# Side-chain replacements in a nanobody directed at single-stranded DNA-binding protein

The target was the SSB domain of single-stranded DNA-binding protein from Bordetella bronchiseptica.

Target sequence: VNKVILVGNLGRDPEVRYSPDGAAICNVSIATTSQWKDKASGERREETEWHRVVMYNRLAEIAGEYLKKGRSVYIEGRLKTRKWQDKDTGADRYSTEIVADQMQMLG

Starting nanobody, numbered sequentially along the chain: QLQLVESGGGLVQAGGSLRLSCTASGSADKMGWFRQGPGKEREFVAVIYRSGRTTYYVDSVKGRFTISRDNAKNTLYLQMNSLKSEDTAVYYCAAMNYYGNDLSTYWGKGTRVTVSS

The predicted pose of the binder on its target:
Amino acid sequence: VNKVILVGNLGRDPEVRYSPDGAAICNVSIATTSQWKDKASGERREETEWHRVVMYNRLAEIAGEYLKKGRSVYIEGRLKTRKWQDKDTGADRYSTEIVADQMQMLG
Amino acid sequence: QLQLVESGGGLVQAGGSLRLSCTASGSADKMGWFRQGPGKEREFVAVIYRSGRTTYYVDSVKGRFTISRDNAKNTLYLQMNSLKSEDTAVYYCAAMNYYGNDLSTYWGKGTRVTVSS
């Protein structure tokens, strides 16, 4: 099973682009924050993870029109890793993205 | 079913301007311009949503091209300024509607733009 569920906030406005056949592609960056208490020190700790989420077609259209930086969202999707080449160095790079199947605006 | 007719193409000198128009037989959720240069695949140029406020452009035309629409006339426009030779292409009007999860795209016949140096 390849399933991801996120609840988080947009780090910036969505980026929308279009394929040659007119299909919409929307990229967003979603922050999730974990908080816990350090057992050794007793201090509260916080860690933020950034997730690359891509949406296609109708979902991308809705995202591009209605999502803004800071908005809280629910995302369901799957992980996908793609290879790309760093144009400055020529080195192979890998990016793991979440391909969304569902998105719901919260709050 | 949706019919689209482009106009406004022609020959223009580099640095010049053209305004393309496209009249649709009905309304669309979003409308856009695409282009196909000699020996190239069709590429996205610009899109505008039904509201008229949300627009997106390919990077190579940002700051030079402006998309707009008149919903009362079902007409789409593309103002092209500071034209370059690489803008030479057949420009296609597109209307895009969603039916459930499926995108339906309707294409015009195209209008030719030639930019001479």

All structures were computed, and the effect of each replacement was inferred from these predictions rather than measured.

## The target helix and neighbouring loops

The first candidate changed binder tyrosine 49 to leucine and tyrosine 99 to valine, in a starting design that could not be placed reliably on the target. Once these replacements were introduced, the predicted interaction strengthened, and the candidate became the parent sequence. Leu49 lay against Glu61 and Glu65 of the target helix, whereas Val99 made no stable contact. Neither replacement could be credited separately.

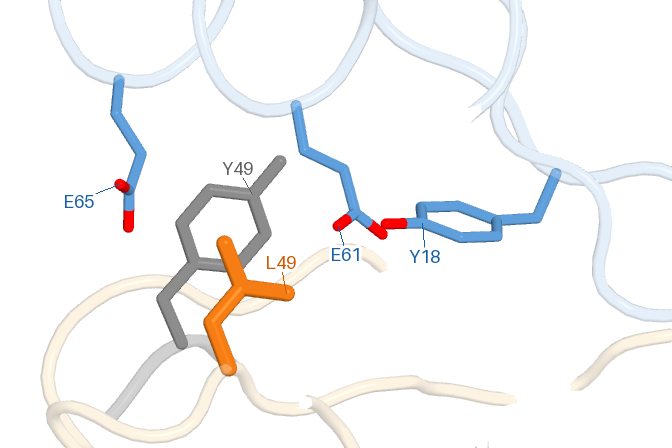
Tyrosine 49 to leucine near target Tyr18, Glu61 and Glu65, with the old side chain in gray, the new in orange and target residues in blue. Dashes in these pictures mark polar contacts in a single prediction; the text follows the consensus of the predictions, so the two can differ.

Tyrosine 98 to leucine altered a binder residue that rested on target Asn57, Arg58 and Glu61, hydrogen bonding to Glu61 and the Asn57 backbone. The variant lost predicted affinity and was set aside. No reliable pose remained, probably because leucine offers neither the broad ring nor the hydroxyl suited to this polar patch.

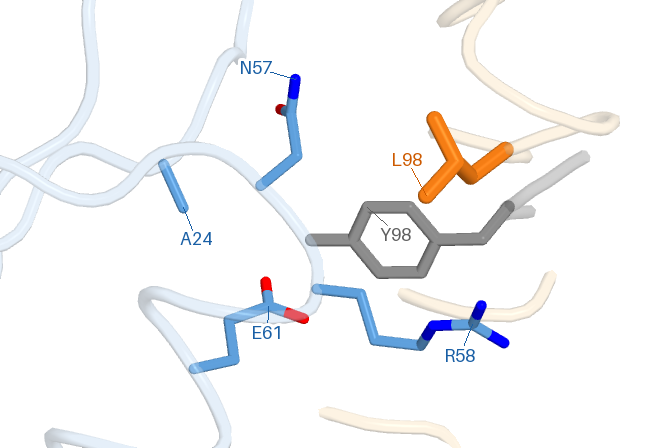
Tyrosine 98 to leucine beside target Ala24, Asn57, Arg58 and Glu61.

Serine 104 to asparagine affected a binder position with no persistent target contact. Against the parent sequence, it was predicted to leave binding about the same and was not kept. Asn104 also stayed free of the target. Contacts gained elsewhere, including a salt bridge from binder Asp29 to target Arg58, brought no evident benefit.

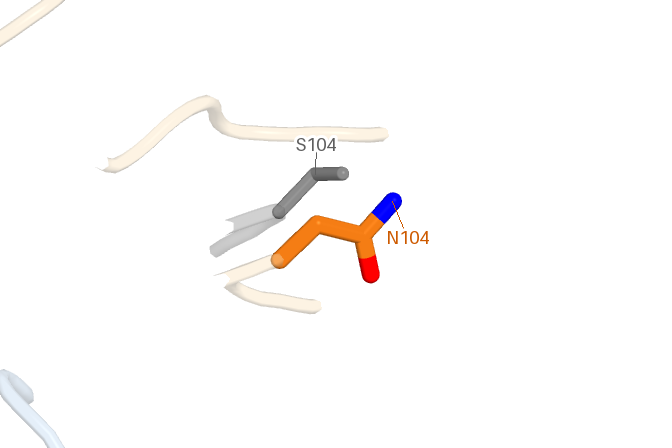
Serine 104 to asparagine, with no target residue close enough to be drawn.

Leucine 49 to asparagine exchanged the binder side chain lying against target Glu61 and Glu65. With this replacement, the modelled interaction persisted essentially unaltered, and Leu49 was retained. Asn49 made no lasting contact, while binder Asn101 gained hydrogen bonds to the backbone of target Tyr56 and Leu59. The leucine packing therefore seemed either dispensable or readily compensated.

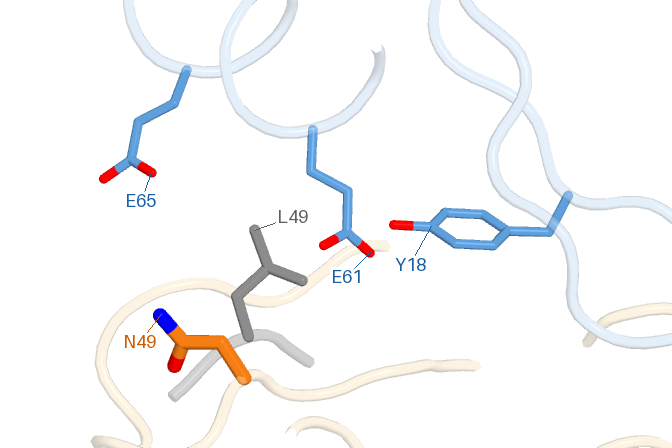
Leucine 49 to asparagine near target Tyr18, Glu61 and Glu65.

Methionine 96 to asparagine shortened a binder side chain that touched target Gly22. The variant roughly kept its predicted affinity and was not adopted. Asn96 lost that contact and some packing disappeared elsewhere, but binder Tyr56 reached target Gly64 and Glu65, which may have balanced the losses.

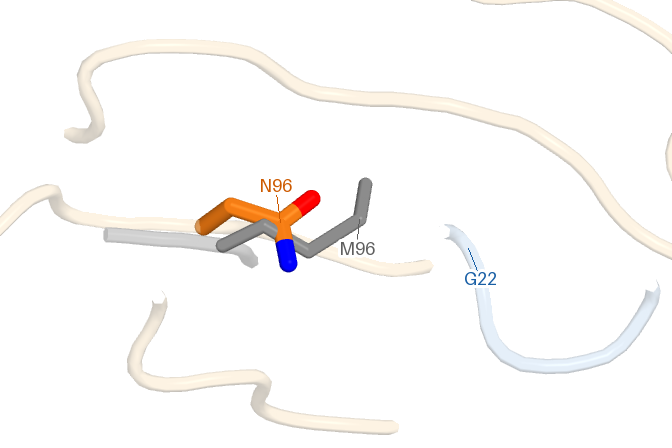
Methionine 96 to asparagine beside target Gly22.

Serine 51 to arginine placed a positive charge where the binder had only grazed target Glu65. The candidate was predicted to be a slightly better binder and became the parent sequence. Arg51 formed no stable contact, although binder Thr105 gained a hydrogen bond to the backbone of target Asp21. Distant attraction to the acidic helix was possible, but the local contacts did not explain the gain.

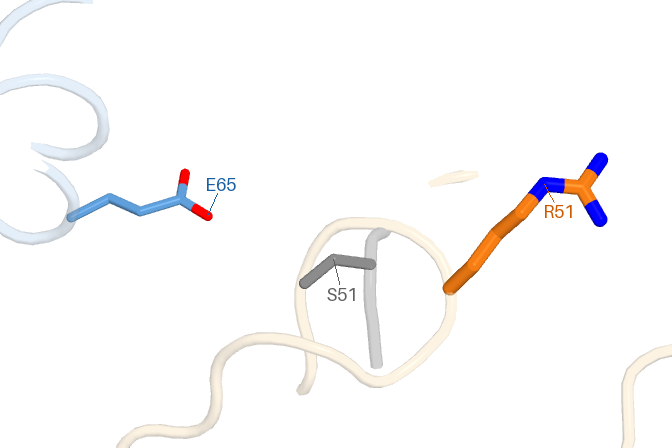
Serine 51 to arginine near target Glu65.

## The target loops around Asp21 and Asn57

The next candidate combined leucine 49 to tyrosine with threonine 105 to lysine. In the parent sequence, Leu49 touched target Glu61 and Thr105 bonded to the target Asp21 backbone. Once both were replaced, the predicted interaction weakened, and the pair was discarded. The binder no longer had a dependable pose. Tyrosine may have been too bulky beside the helix, as the starting design also suggested, but loss of the threonine bond could equally have contributed.

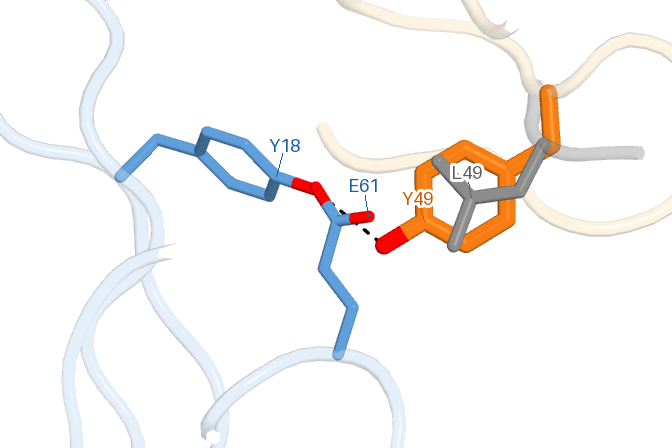
Leucine 49 to tyrosine near target Tyr18 and Glu61.

Tyrosine 98 to glutamine and threonine 105 to arginine together altered the binder's contacts with target Asn57, Arg58 and Glu61 and with the Asp21 backbone. This variant lost predicted affinity and was not carried forward. Its placement was uncertain. Removal of the ring might have sufficed, given the result with Leu98, although the effect of Arg105 was not isolated.

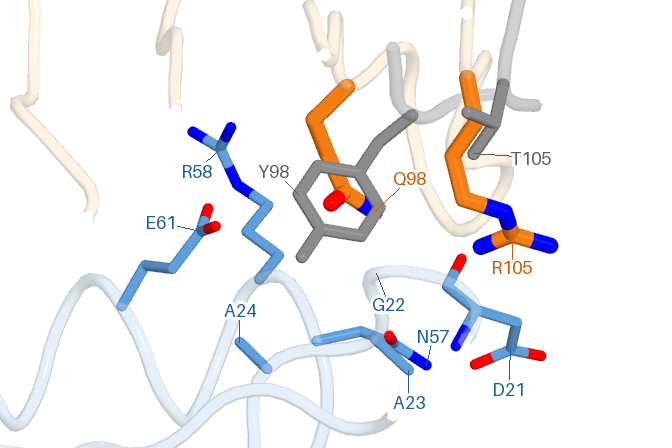
Tyrosine 98 to glutamine and threonine 105 to arginine, with target Asp21 to Ala24, Asn57, Arg58 and Glu61.

Tyrosine 98 to glutamate replaced the same ring, this time alongside asparagine 101 to tryptophan. Binder Asn101 had bonded through its own backbone to target Asn57, and also to the backbone of target Arg58. The pair was predicted to give a poorer binder, so the parent sequence stood. Glu98 formed a salt bridge with target Arg58 but sat close to the negative charge of Glu61, while Trp101 found no steady partner. Repulsion and lost hydrogen bonds plausibly outweighed the new ion pair.

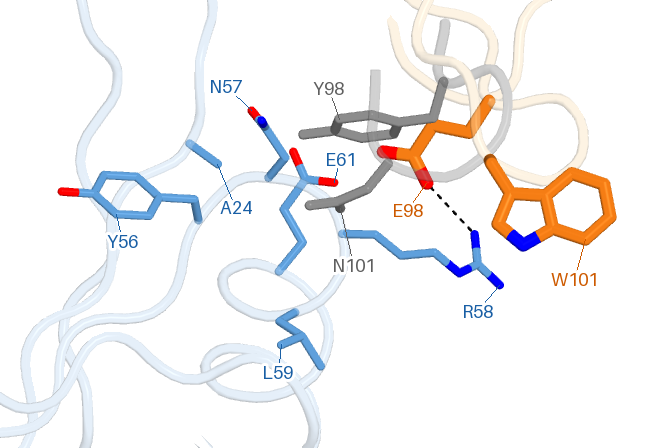
Tyrosine 98 to glutamate and asparagine 101 to tryptophan, with target Tyr56 to Leu59 and Glu61.

## The helix glutamates and the Tyr18 strand

Lysine 30 to asparagine and leucine 49 to histidine changed binder residues that both leaned on target Glu61, the lysine also forming a salt bridge. With both introduced, the computed interaction stayed much as it was, and the parent sequence was retained. Asn30 hydrogen bonded to target Glu61, and His49 to Glu61 and Glu65. These bonds apparently stood in for the former packing and charge pairing.

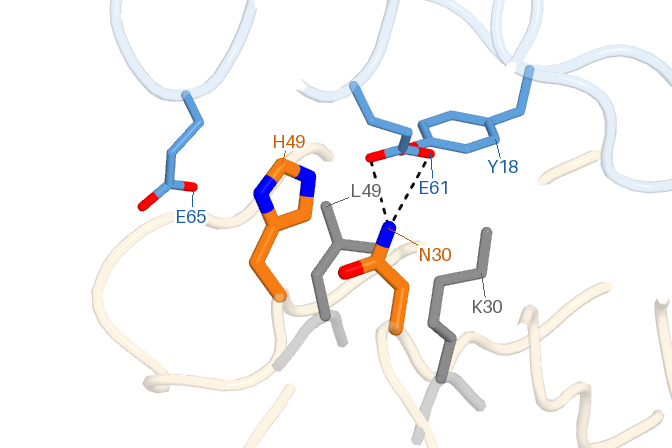
Lysine 30 to asparagine and leucine 49 to histidine near target Tyr18, Glu61 and Glu65.

Tyrosine 56 to asparagine replaced a binder ring that lay across Val16 and Tyr18 of a target strand. The variant lost a great deal of predicted affinity and was dropped. No credible pose was obtained. A small amide presumably could not cover these largely nonpolar side chains, suggesting that the ring served as an anchor.

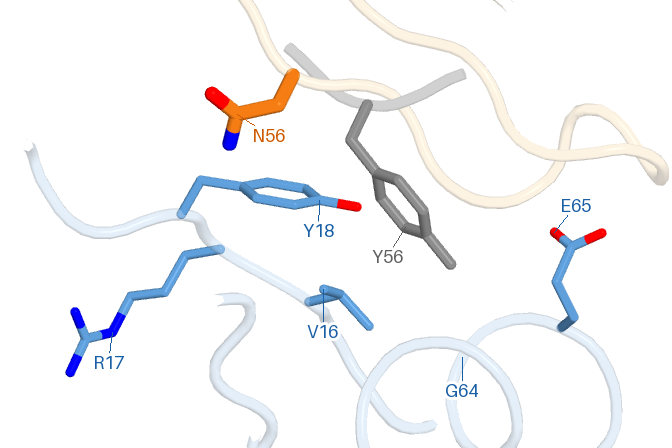
Binder tyrosine 56 to asparagine beside target Val16, Arg17, Tyr18, Gly64 and Glu65.

Lysine 30 to asparagine was then paired with arginine 51 to serine. Binder Lys30 had formed the salt bridge with target Glu61, whereas Arg51 had no regular partner. The candidate was predicted to be a better binder and became the parent sequence. Asn30 again hydrogen bonded to Glu61, and the restored Ser51 made no stable contact. Only Asn30 distinguished this sequence from the first candidate, which suggested that a shorter, neutral donor suited the site better than lysine. Its benefit may earlier have been masked by His49 or Arg51.

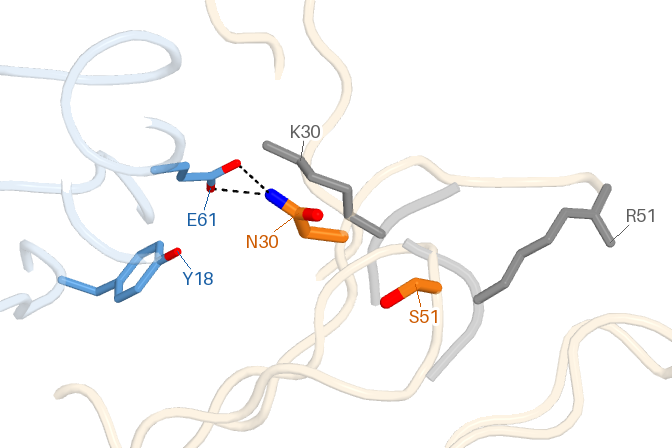
Lysine 30 to asparagine and arginine 51 to serine, with target Tyr18 and Glu61.

## The binder's third and first hypervariable loops

Serine 104 to asparagine was revisited in this background, where binder Ser104 still had no steady target contact. Once it was introduced, the predicted interaction strengthened slightly, and Asn104 entered the parent sequence. It did not engage the target either, so the contacts left this small gain unexplained.

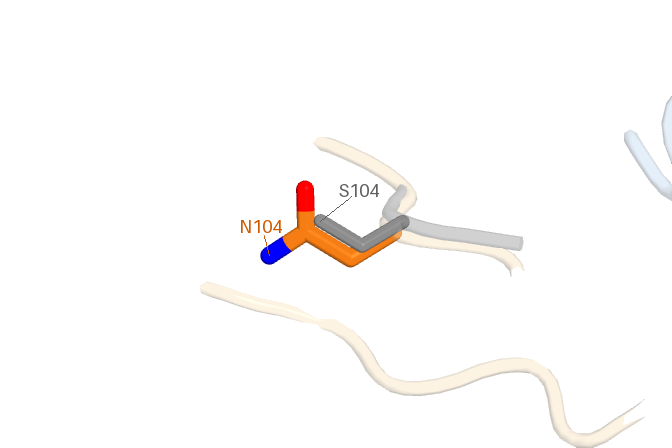
Serine 104 to asparagine, with no target residue within drawing distance.

Methionine 96 to asparagine was next combined with asparagine 101 to isoleucine. Binder Met96 had touched target Gly22, and Asn101 had bonded to target Asn57 and Arg58. The variant suffered a large loss of predicted affinity and was discarded. It could not be positioned reliably. Because Asn96 alone had been tolerated in an earlier parent sequence, Ile101 was the likelier cause, its branched, nonpolar side chain being unable to hydrogen bond to the target backbone.

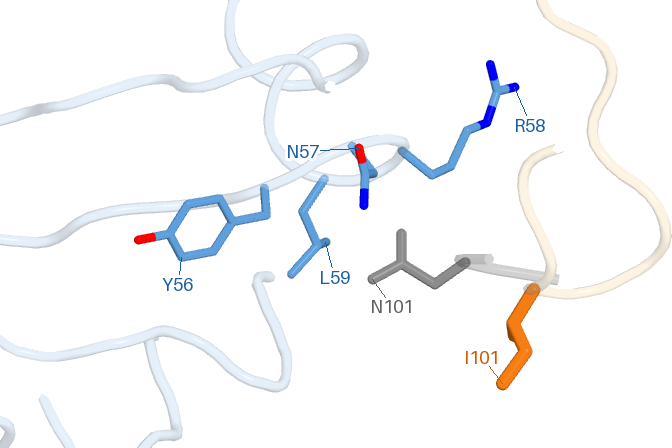
Asparagine 101 to isoleucine beside target Tyr56, Asn57, Arg58 and Leu59.

Asparagine 30 to serine shortened the binder side chain that hydrogen bonded to target Glu61. Against the parent sequence, it was predicted to give a far better binder and was kept. Ser30 preserved that bond. Elsewhere, binder Ser51 gained a hydrogen bond to target Glu65, binder Tyr56 to the target Gly64 backbone, and binder Asn101 to the target Tyr56 backbone, while binder Leu103 left target Gly22. The smaller residue may have let the nanobody settle closer to the helix.

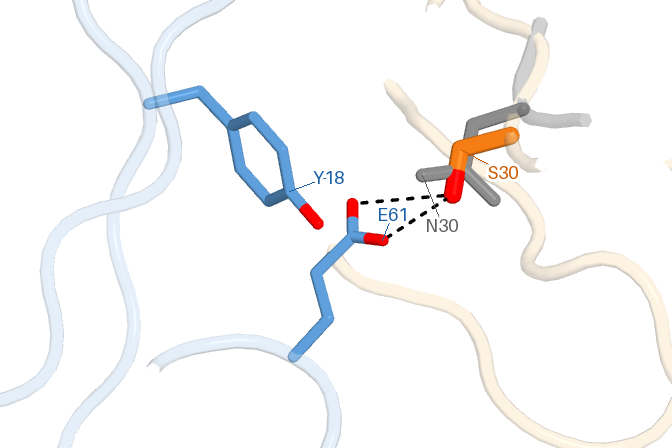
Asparagine 30 to serine near target Tyr18 and Glu61.

## The interface as a whole

This candidate was the best overall, with a confidently modelled interface and far better predicted binding than the start. It carried lysine 30 to serine, tyrosine 49 to leucine, tyrosine 99 to valine and serine 104 to asparagine.

Final sequence: QLQLVESGGGLVQAGGSLRLSCTASGSADSMGWFRQGPGKEREFVAVILRSGRTTYYVDSVKGRFTISRDNAKNTLYLQMNSLKSEDTAVYYCAAMNYVGNDLNTYWGKGTRVTVSS

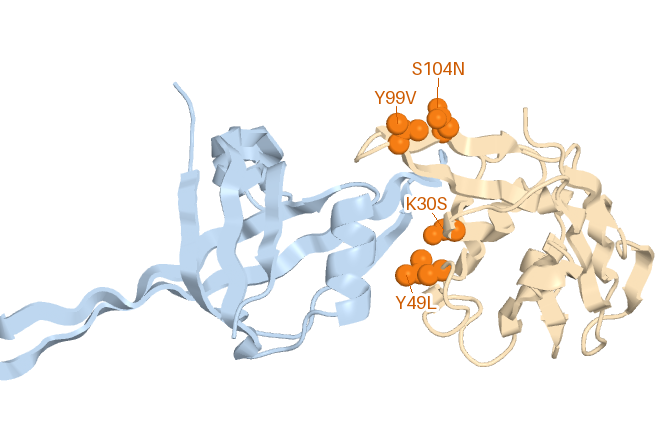
The final complex, with the target in pale blue, the binder in pale orange and side chains differing from the start as orange spheres.

The predictions favoured a binder anchored by Tyr56 on target Val16 and Tyr18, and by Tyr98 on target Asn57, Arg58 and Glu61. They also favoured a small, neutral hydrogen bond donor at binder position 30, facing Glu61, and probably asparagine at 101 to engage the target backbone. Binder Phe34, Arg42, Thr105 and Trp107 held the target's Pro20 and Asp21 loop, although none was tested alone.

Binder positions 49 and 96 were more tolerant, each accepting asparagine. The predictions argued against the nonaromatic replacements tried at either anchoring tyrosine. Less certainly, since these changes came in pairs, they disfavoured a negative charge beside target Glu61 and, on the binder, tyrosine at 49, hydrophobic residues at 101 and long cationic side chains at 105.